Researcher: The target is a transposase-like protein from Pseudomonadota: MSKTTKKFSPEVRDRAIRMVLDHEAEHPSRWAAVSSIAAKIGYSRATLHEWVKKTEVAEPAMAA

The starting antibody Fv, numbered sequentially along each chain, is: VH: QVQLQQPGAELVKPGASVKMSCKASGYTFTDHDITWVKQRPGQGLEWIGDIDPGKSITNYNEKFKSKATLTVDTSSSTAYMQLRSLTSEDSAVYYCARFSISDGPDDYVTYYWGQGTSVTVSS VL: DIVLTQSPVSLAVSLGQRATISCRASESVGDELFDGMYWYQQKPGQAPKLLIYRASNLASGIPARFSGSGSRTDFTLTIHPVEADDVATYYCQQDFFNPLTFGGGTKLEIK

Folding the sequences together gives this model.
């Protein structure tokens, strides 16, 4: 019985992106941070990675 | 050139375990995840899980958590999958693949697949 | 789990004509930023080969006669013109939600 039924939510997406960007240094790598956070929200690692990547294109100062 | 080499076939008995290899060449092994996929004859594909060879961090399909164990040996650039408690439902072709999402400006995806290991579980 | 339903299960197309393969997802597998839909070709005895990534992007080395379209729940792979080398089974795959799931496949033959 899975409780990971997902409908798109801009709020979940925005929070997940922020969690990766704010806590990346607490993980061995960005991919590890993405993997950990994606597992908690039921989205694939590829999805969260793409979300973060697209956010960095729009907000380069955060990626620096 | 990127290559993933897998043994062609394994014949095993019910209840046993099998450990299969995926030897990578043509790229820096620790830079890309290795993904494992199951395909039963005449049926679709099922994702088993991924492993990050640099950190040995795994991500499993819940369906396979009790069946499969993913490991790597970075010194030989080889990924492994062990299947345990084999039954006829485990008879399938198992692929390893390098699924990558580009971080570069071109934003393209390149996928490389092994040729698969055919596992036959017979009494 | 996201169920991907491909149609048709099989089709036969004359050389030079258009083949159209549909993949319908049980839930939206995309948002306004991208769709996590992928298409693969598989010939007997061979590994799958990526054709299309993120719904509409042609993978490296794939001829332009392959194209993908659609969004959210309804996706299409188009092959035009169909060539003899295109005899294969085609799979859709979503990589938007965990676990990753594949469609049941569509077998293409030349008539």
């Amino acid at each position: 019985m899975s409780k990971t039924t997902k409908k798109f939510s801009p709020e979940v997406r925005d929070r997940a992106i922020r969690m990766v960007l704010d806590h990346e240094a607490e993980h061995p790598s960005r991919w590890a941070a993405v993997s950990s956070i994606a597992a908690k929200i039921g989205y694939s690692r590829a999805t969260l990675h793409e979300w973060v990547k697209k956010t960095e294109v729009a907000e380069p100062a955060m990626a620096a | 050139q990127v290559q993933l080499q897998q043994p062609g076939a394994e014949l095993v008995k019910p209840g046993a375990s099998v450990k299969m290899s995926c030897k990578a060449s043509g790229y820096t092994f620790t830079d890309h995840d290795i993904t494992w996929v199951k395909q039963r004859p005449g049926q679709g594909l099922e994702w088993i899980g991924d492993i990050d060879p640099g950190k040995s961090i795994t991500n499993y399909n819940e369906k396979f958590k009790s069946k499969a164990t993913l490991t790597v040996d970075t010194s030989s650039s080889t990924a492994y999958m062990q299947l345990r408690s084999l039954t006829s439902e485990d008879s399938a072709v198992y692929y390893c693949a390098r699924f990558s999402i580009s971080d570069g400006p071109d934003d393209y995806v390149t996928y490389y697949w092994g040729q698969g290991t055919s596992v036959t579980v017979s009494s | 789990d996201i169920v991907l339903t491909q149609s048709p299960v099989s089709l036969a197309v004359s050389l030079g004509q258009r083949a159209t393969i549909s993949c319908r997802a049980s839930e939206s597998v995309g948002d306004e930023l991208f769709d996590g839909m992928y298409w693969y070709q598989q010939k007997p005895g061979q590994a799958p080969k990526l054709l299309i990534y993120r719904a509409s992007n042609l993978a490296s080395g794939i001829p332009a006669r392959f194209s993908g379209s659609g969004s959210r729940t309804d996706f299409t792979l188009t092959i035009h013109p169909v060539e003899a080398d295109d005899v294969a089974t085609y799979y859709c795959q979503q990589d938007f939600f965990n676990p990753l799931t594949f469609g049941g496949g569509t077998k293409l033959e030349i008539k």

Modeller: All structures and binding effects here are computed, not measured.

Researcher: Can I order heavy-chain I57V without worrying about losing binding?

Modeller: Yes, binding is predicted to hold steady. Neither isoleucine nor the smaller valine makes a lasting target contact from this CDR-H2 position. The starting design remains the running best.

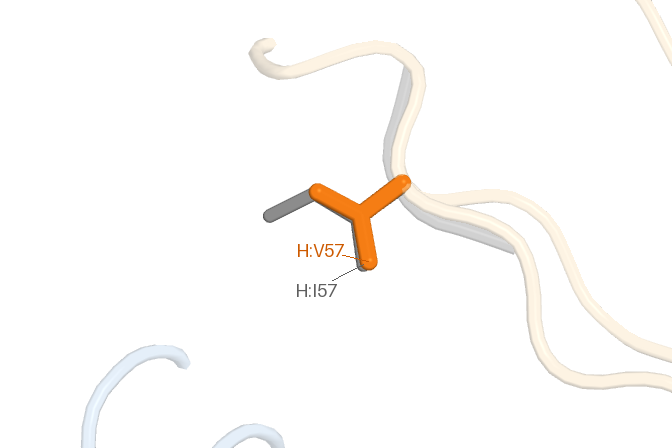
Heavy-chain I57V, with the old side chain gray and the new one orange; target residues, blue in close-ups, are too distant to appear here. The close-ups each come from a single predicted structure, whose polar contacts are dashed; only those that persist from model to model count as bonds in the text.

Researcher: Characterise the effect of heavy-chain I57L with light-chain N98I.

Modeller: Neutral: predicted binding is essentially unaltered, so neither is kept. Heavy-chain L57 has no stable partner. In CDR-L3, I98 retains asparagine's backbone hydrogen bond with target G42 and adds packing against Y43 and S44, without evident benefit.

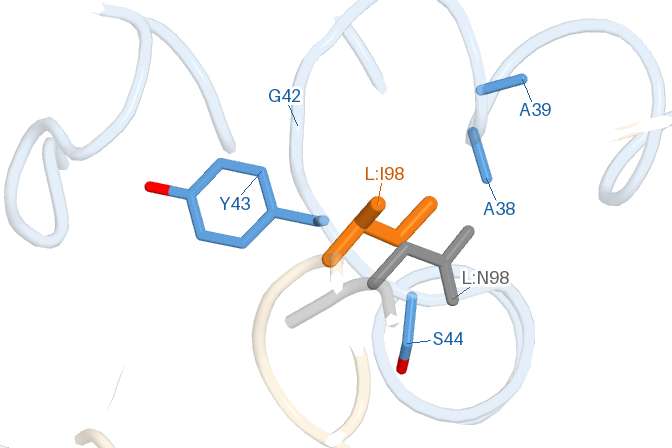
Light-chain N98I with target A38, A39, G42, Y43 and S44.

Researcher: How does the light-chain N98T variant bind compared with the running best?

Modeller: About as tightly, by prediction, so it is set aside. Threonine preserves the backbone pairing with target G42, adds a side-chain hydrogen bond to that backbone and rests against S44. Extra contacts need not bring a gain.

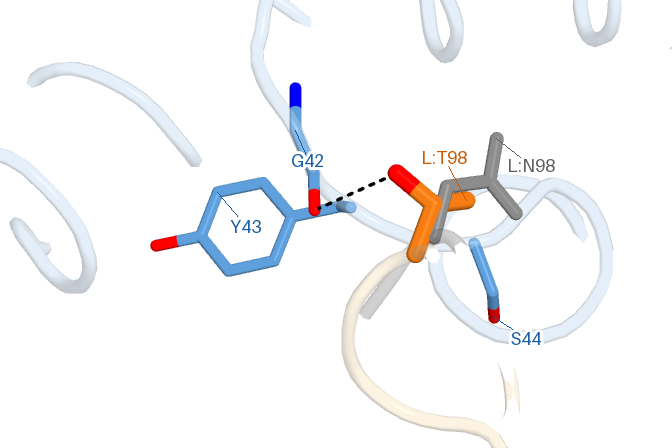
Light-chain N98T with target G42, Y43 and S44.

Researcher: Does the variant with heavy-chain D50K and light-chain L33Q lose affinity?

Modeller: Yes, the predicted loss is large. Heavy-chain D50, in CDR-H2, forms a salt bridge with target R45, while light-chain L33, in CDR-L1, lies against target R13. Lysine could repel R45, but the variant has no reliable modelled structure, and neither substitution can be blamed alone.

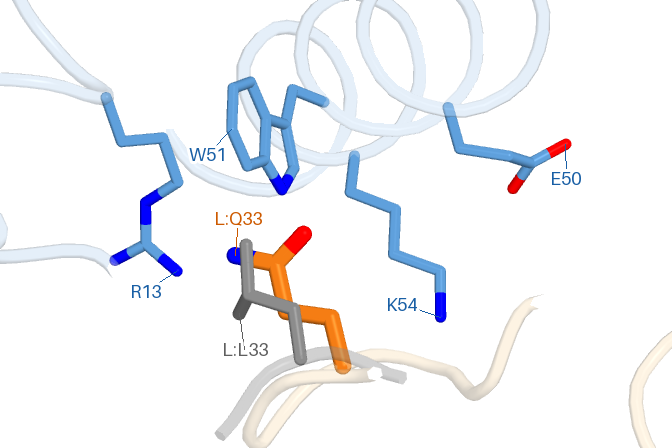
Light-chain L33Q with target R13, E50, W51 and K54.

Researcher: Would light-chain D31G be expected to raise or lower binding?

Modeller: Lower it, the prediction says. This CDR-L1 aspartate forms a salt bridge with target R13, hydrogen-bonds to W51 and touches F8. The variant's placement is uncertain, but glycine has no side chain to supply those interactions.

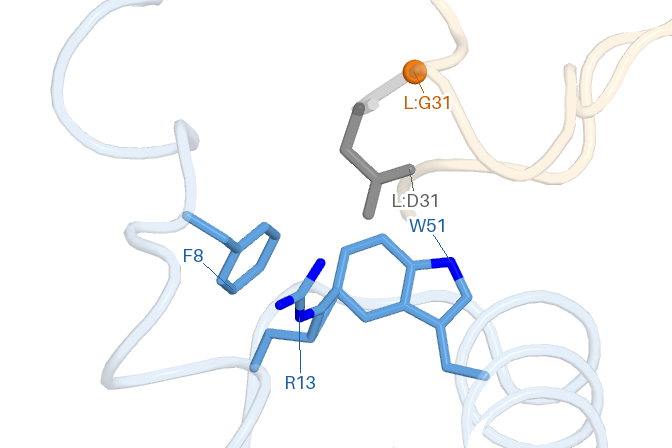
Light-chain D31G with target F8, R13 and W51.

Researcher: Can I order light-chain D31L without risking binding?

Modeller: No, binding is predicted to drop, again with no dependable structure. Leucine offers bulk but cannot pair with target R13's charge or accept a side-chain hydrogen bond from W51. Taken with glycine, this suggests that aspartate's polar chemistry is what matters.

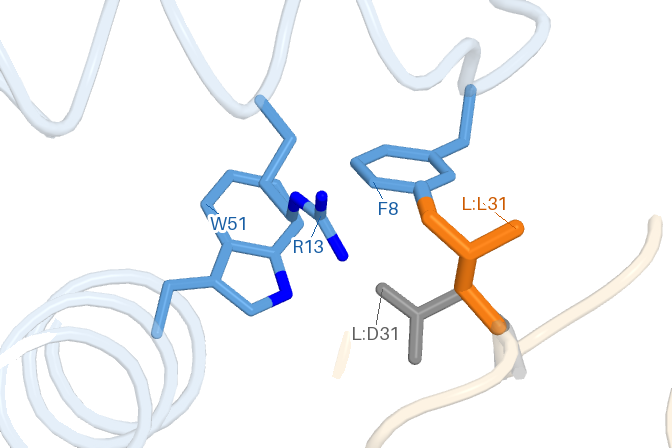
Light-chain D31L with target F8, R13 and W51.

Researcher: Characterise the effect of light-chain N98S.

Modeller: Favourable: predicted binding improves, and this becomes the running best. Serine keeps the backbone pairing with target G42 and gains a backbone hydrogen bond to K6. Heavy-chain D50 and I101 lose packing against target R45 and A46, respectively. Since isoleucine and threonine are neutral, serine's small size may help the loop settle.

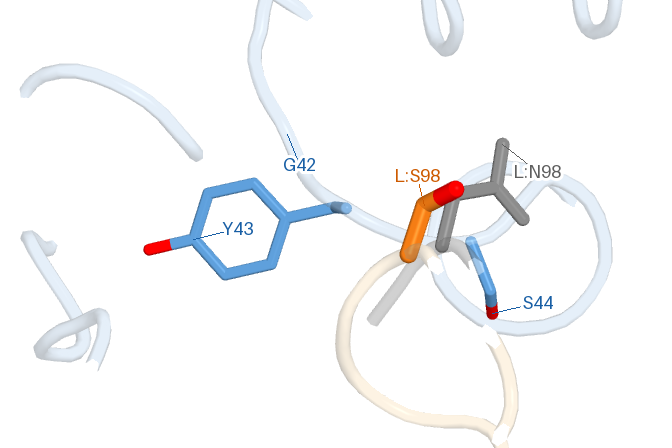
Light-chain N98S with target G42, Y43 and S44.

Researcher: Describe how the heavy-chain D50T variant binds compared with that running best.

Modeller: It is predicted to bind more weakly. Threonine touches and hydrogen-bonds to target R45 but gives up the salt bridge, and heavy-chain F99 loses contact with target W31. Heavy-chain I101 regains target A46, apparently without compensating. R45 seems to prefer a negatively charged partner.

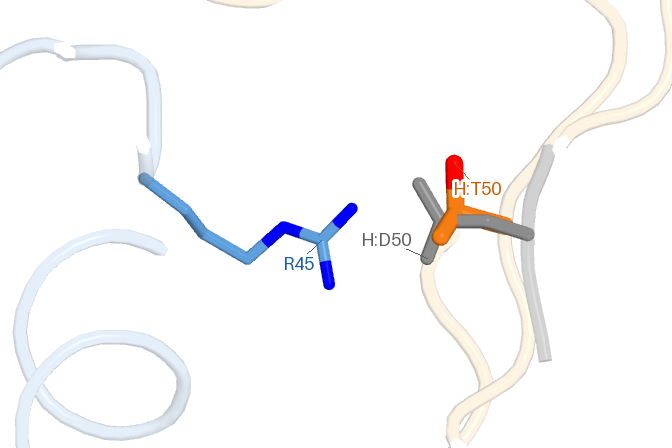
Heavy-chain D50T with target R45.

Researcher: Does the light-chain F96L variant lose affinity?

Modeller: Yes, predicted affinity falls sharply. This CDR-L3 phenylalanine nestles among target F8, Y43, T47 and W51, while its backbone bonds to S44 and T47. The variant cannot be placed with confidence, but leucine probably fills this largely aromatic patch less well than a broad ring.

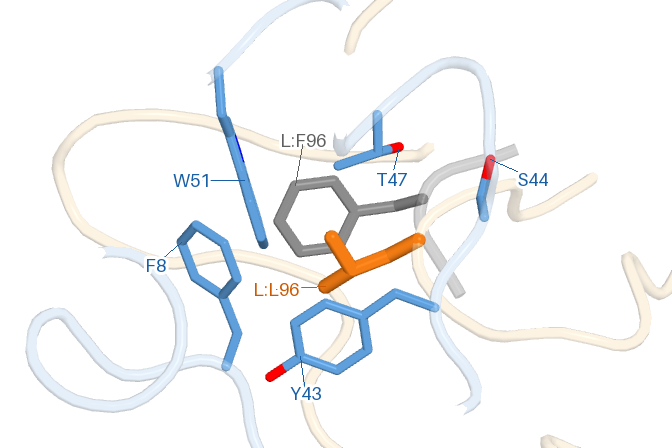
Light-chain F96L with target F8, Y43, S44, T47 and W51.

Researcher: Would light-chain D95T raise or lower binding?

Modeller: It is expected to raise it, and it joins N98S in the running best. This CDR-L3 position keeps its backbone hydrogen bonds to target S44 and T47 but loses its side-chain bond to S44. Elsewhere, heavy-chain Y108 gains a hydrogen bond to target E50's backbone, and heavy-chain D50 and light-chain D31 gain packing against target R45 and W51, respectively. Light-chain F97 leaves target K6. The benefit may come from shedding the charge or from these surrounding adjustments.

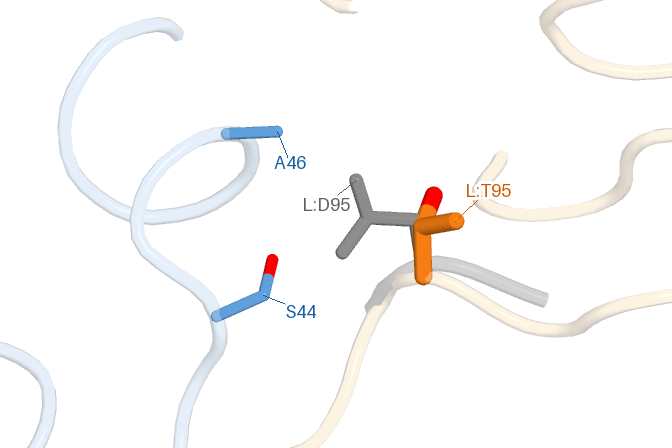
Light-chain D95T with target S44 and A46.

Researcher: Can I order heavy-chain D50E with light-chain T95Q without losing binding?

Modeller: Yes, binding is predicted to improve, and both enter the running best. Glutamate maintains the salt bridge and packing with target R45 on a longer side chain, while glutamine retains the backbone bonds to target S44 and T47. Light-chain F97 picks up target F8, though some packing against target W31 and Y43 disappears. These contacts do not clearly explain the gain, and neither substitution can take sole credit.

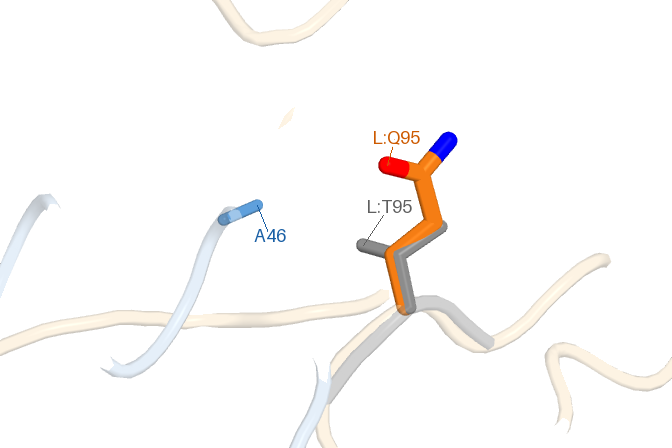
Light-chain T95Q with target A46.

Researcher: Characterise the effect of heavy-chain I101Q with light-chain E27A.

Modeller: Strongly unfavourable: predicted binding suffers badly. In CDR-H3, I101 now leans on target W31, whereas glutamine only grazes A46 and H49. In CDR-L1, E27 lies against target K7, whereas alanine just brushes K6. Heavy-chain F99 and Y108 also lose contacts, despite new polar interactions elsewhere. Lost hydrophobic cover on target W31 may contribute, but the substitutions' effects cannot be separated.

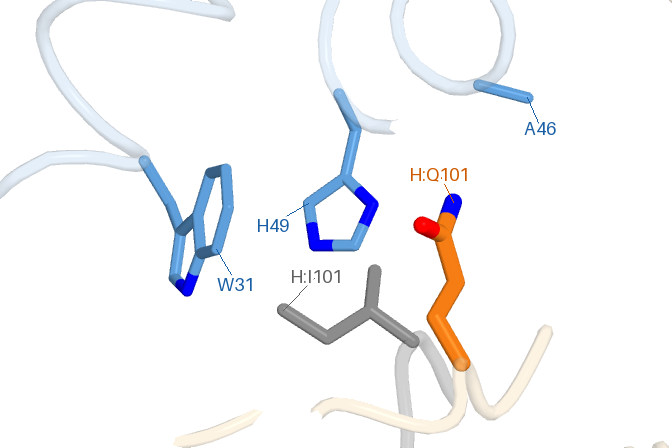
Heavy-chain I101Q with target W31, A46 and H49.

Researcher: How does the variant with heavy-chain K55E and light-chain Q95N compare with the running best?

Modeller: Its predicted binding is about the same, so neither is carried forward. Heavy-chain position 55, in CDR-H2, touches target P28 with either charge. Light-chain N95 keeps the backbone bonds and adds a side-chain bond to target S44. The heavy chain gains some packing while light-chain F96 and F97 lose target F8, so opposing effects could be cancelling.

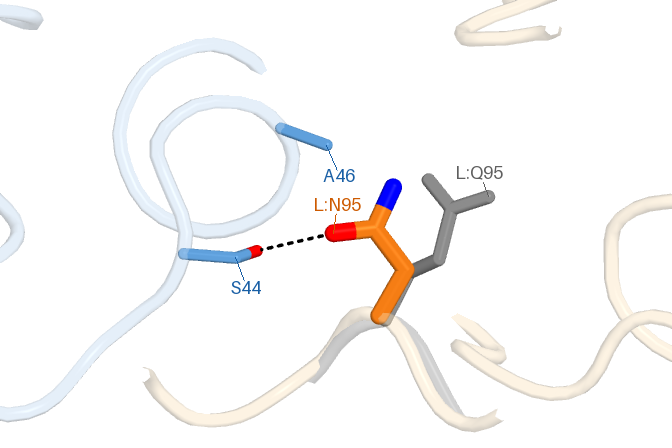
Light-chain Q95N with target S44 and A46.

Researcher: Does the variant with light-chain E32Y and L33A lose affinity?

Modeller: Yes, a great deal in the prediction. Tyrosine lies against target R13 and W51 but cannot replace glutamate's salt bridge to R13, and neighbouring light-chain D31 loses its bridge too. Alanine keeps leucine's backbone bond to target K54, while its packing shifts from W51 and K54 to E50 and W51. Stripping R13 of its acidic partners is a plausible cause, though the smaller alanine may contribute.

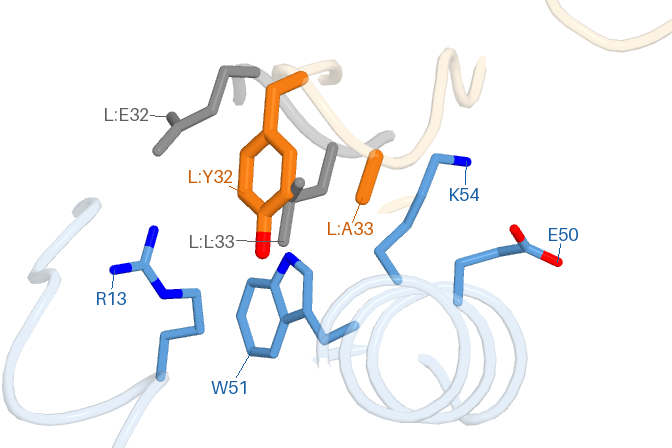
Light-chain E32Y and L33A with target R13, E50, W51 and K54.

Researcher: Would heavy-chain D52Y raise or lower binding?

Modeller: It is expected to lower it. This CDR-H2 aspartate scarcely reaches target W31, whereas tyrosine presses against W31 and A32. Nearby packing grows, but heavy-chain F99 loses target W31, and heavy-chain Y108 loses its contact with target A46 and its hydrogen bond to H49. The bulky ring may unsettle CDR-H3.

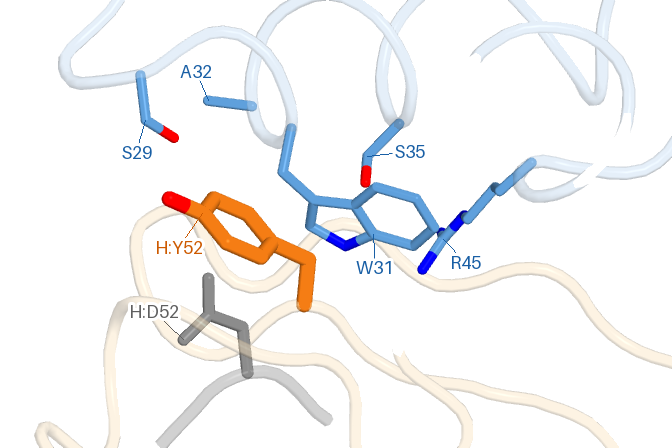
Heavy-chain D52Y with target S29, W31, A32, S35 and R45.

Researcher: Can I order heavy-chain N59D without worrying about binding?

Modeller: No, predicted binding drops. This CDR-H2 asparagine only skims target A39 and R45, and aspartate skims R45 without forming a salt bridge. Heavy-chain F99 and Y108 lose contact with target W31 and H49, respectively. The local contacts do not explain why.

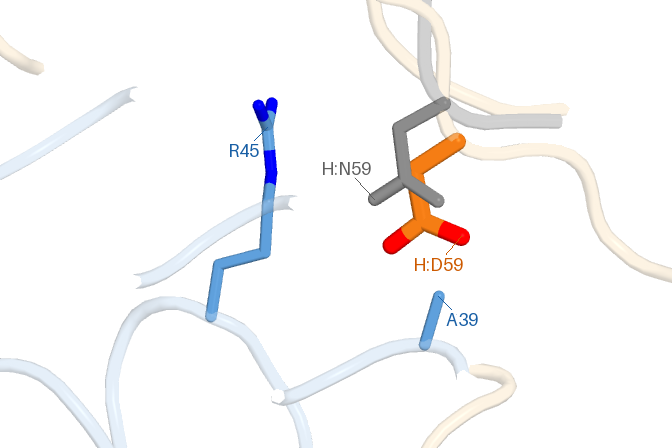
Heavy-chain N59D with target A39 and R45.

Researcher: Which design is best overall?

Modeller: The one carrying heavy-chain D50E with light-chain D95Q and N98S. It is predicted to bind far better than the start, with a confidently modelled interface: VH: QVQLQQPGAELVKPGASVKMSCKASGYTFTDHDITWVKQRPGQGLEWIGEIDPGKSITNYNEKFKSKATLTVDTSSSTAYMQLRSLTSEDSAVYYCARFSISDGPDDYVTYYWGQGTSVTVSS VL: DIVLTQSPVSLAVSLGQRATISCRASESVGDELFDGMYWYQQKPGQAPKLLIYRASNLASGIPARFSGSGSRTDFTLTIHPVEADDVATYYCQQQFFSPLTFGGGTKLEIK

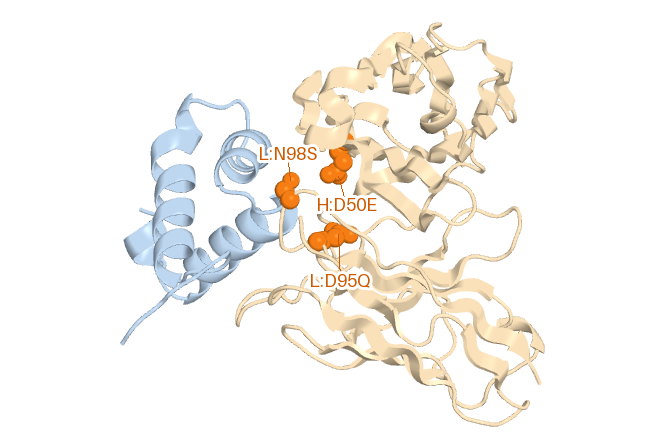
The final complex, with the target pale blue, the binder pale orange and side chains that differ from the start as orange spheres.

Researcher: What does this target want from a binder?

Modeller: The predictions favour acidic partners for its arginines: light-chain D31 and E32 for target R13, and heavy-chain D33 and E50 for target R45. They also favour an aromatic ring at light-chain 96 against target F8, Y43 and W51. In CDR-H3, hydrophobic F99 and I101 against target W31 appear worth preserving, as does heavy-chain Y108 beside target H49 and E50.

CDR-L3 holds target G42, S44 and T47 through its backbone, and fares best with an uncharged polar residue at 95 and a small serine at 98. Heavy-chain 55 and 57 appear more tolerant.

The predictions argue against removing the arginines' acidic partners, replacing light-chain F96 with leucine, or introducing a bulky ring at heavy-chain 52 or an acid at heavy-chain 59.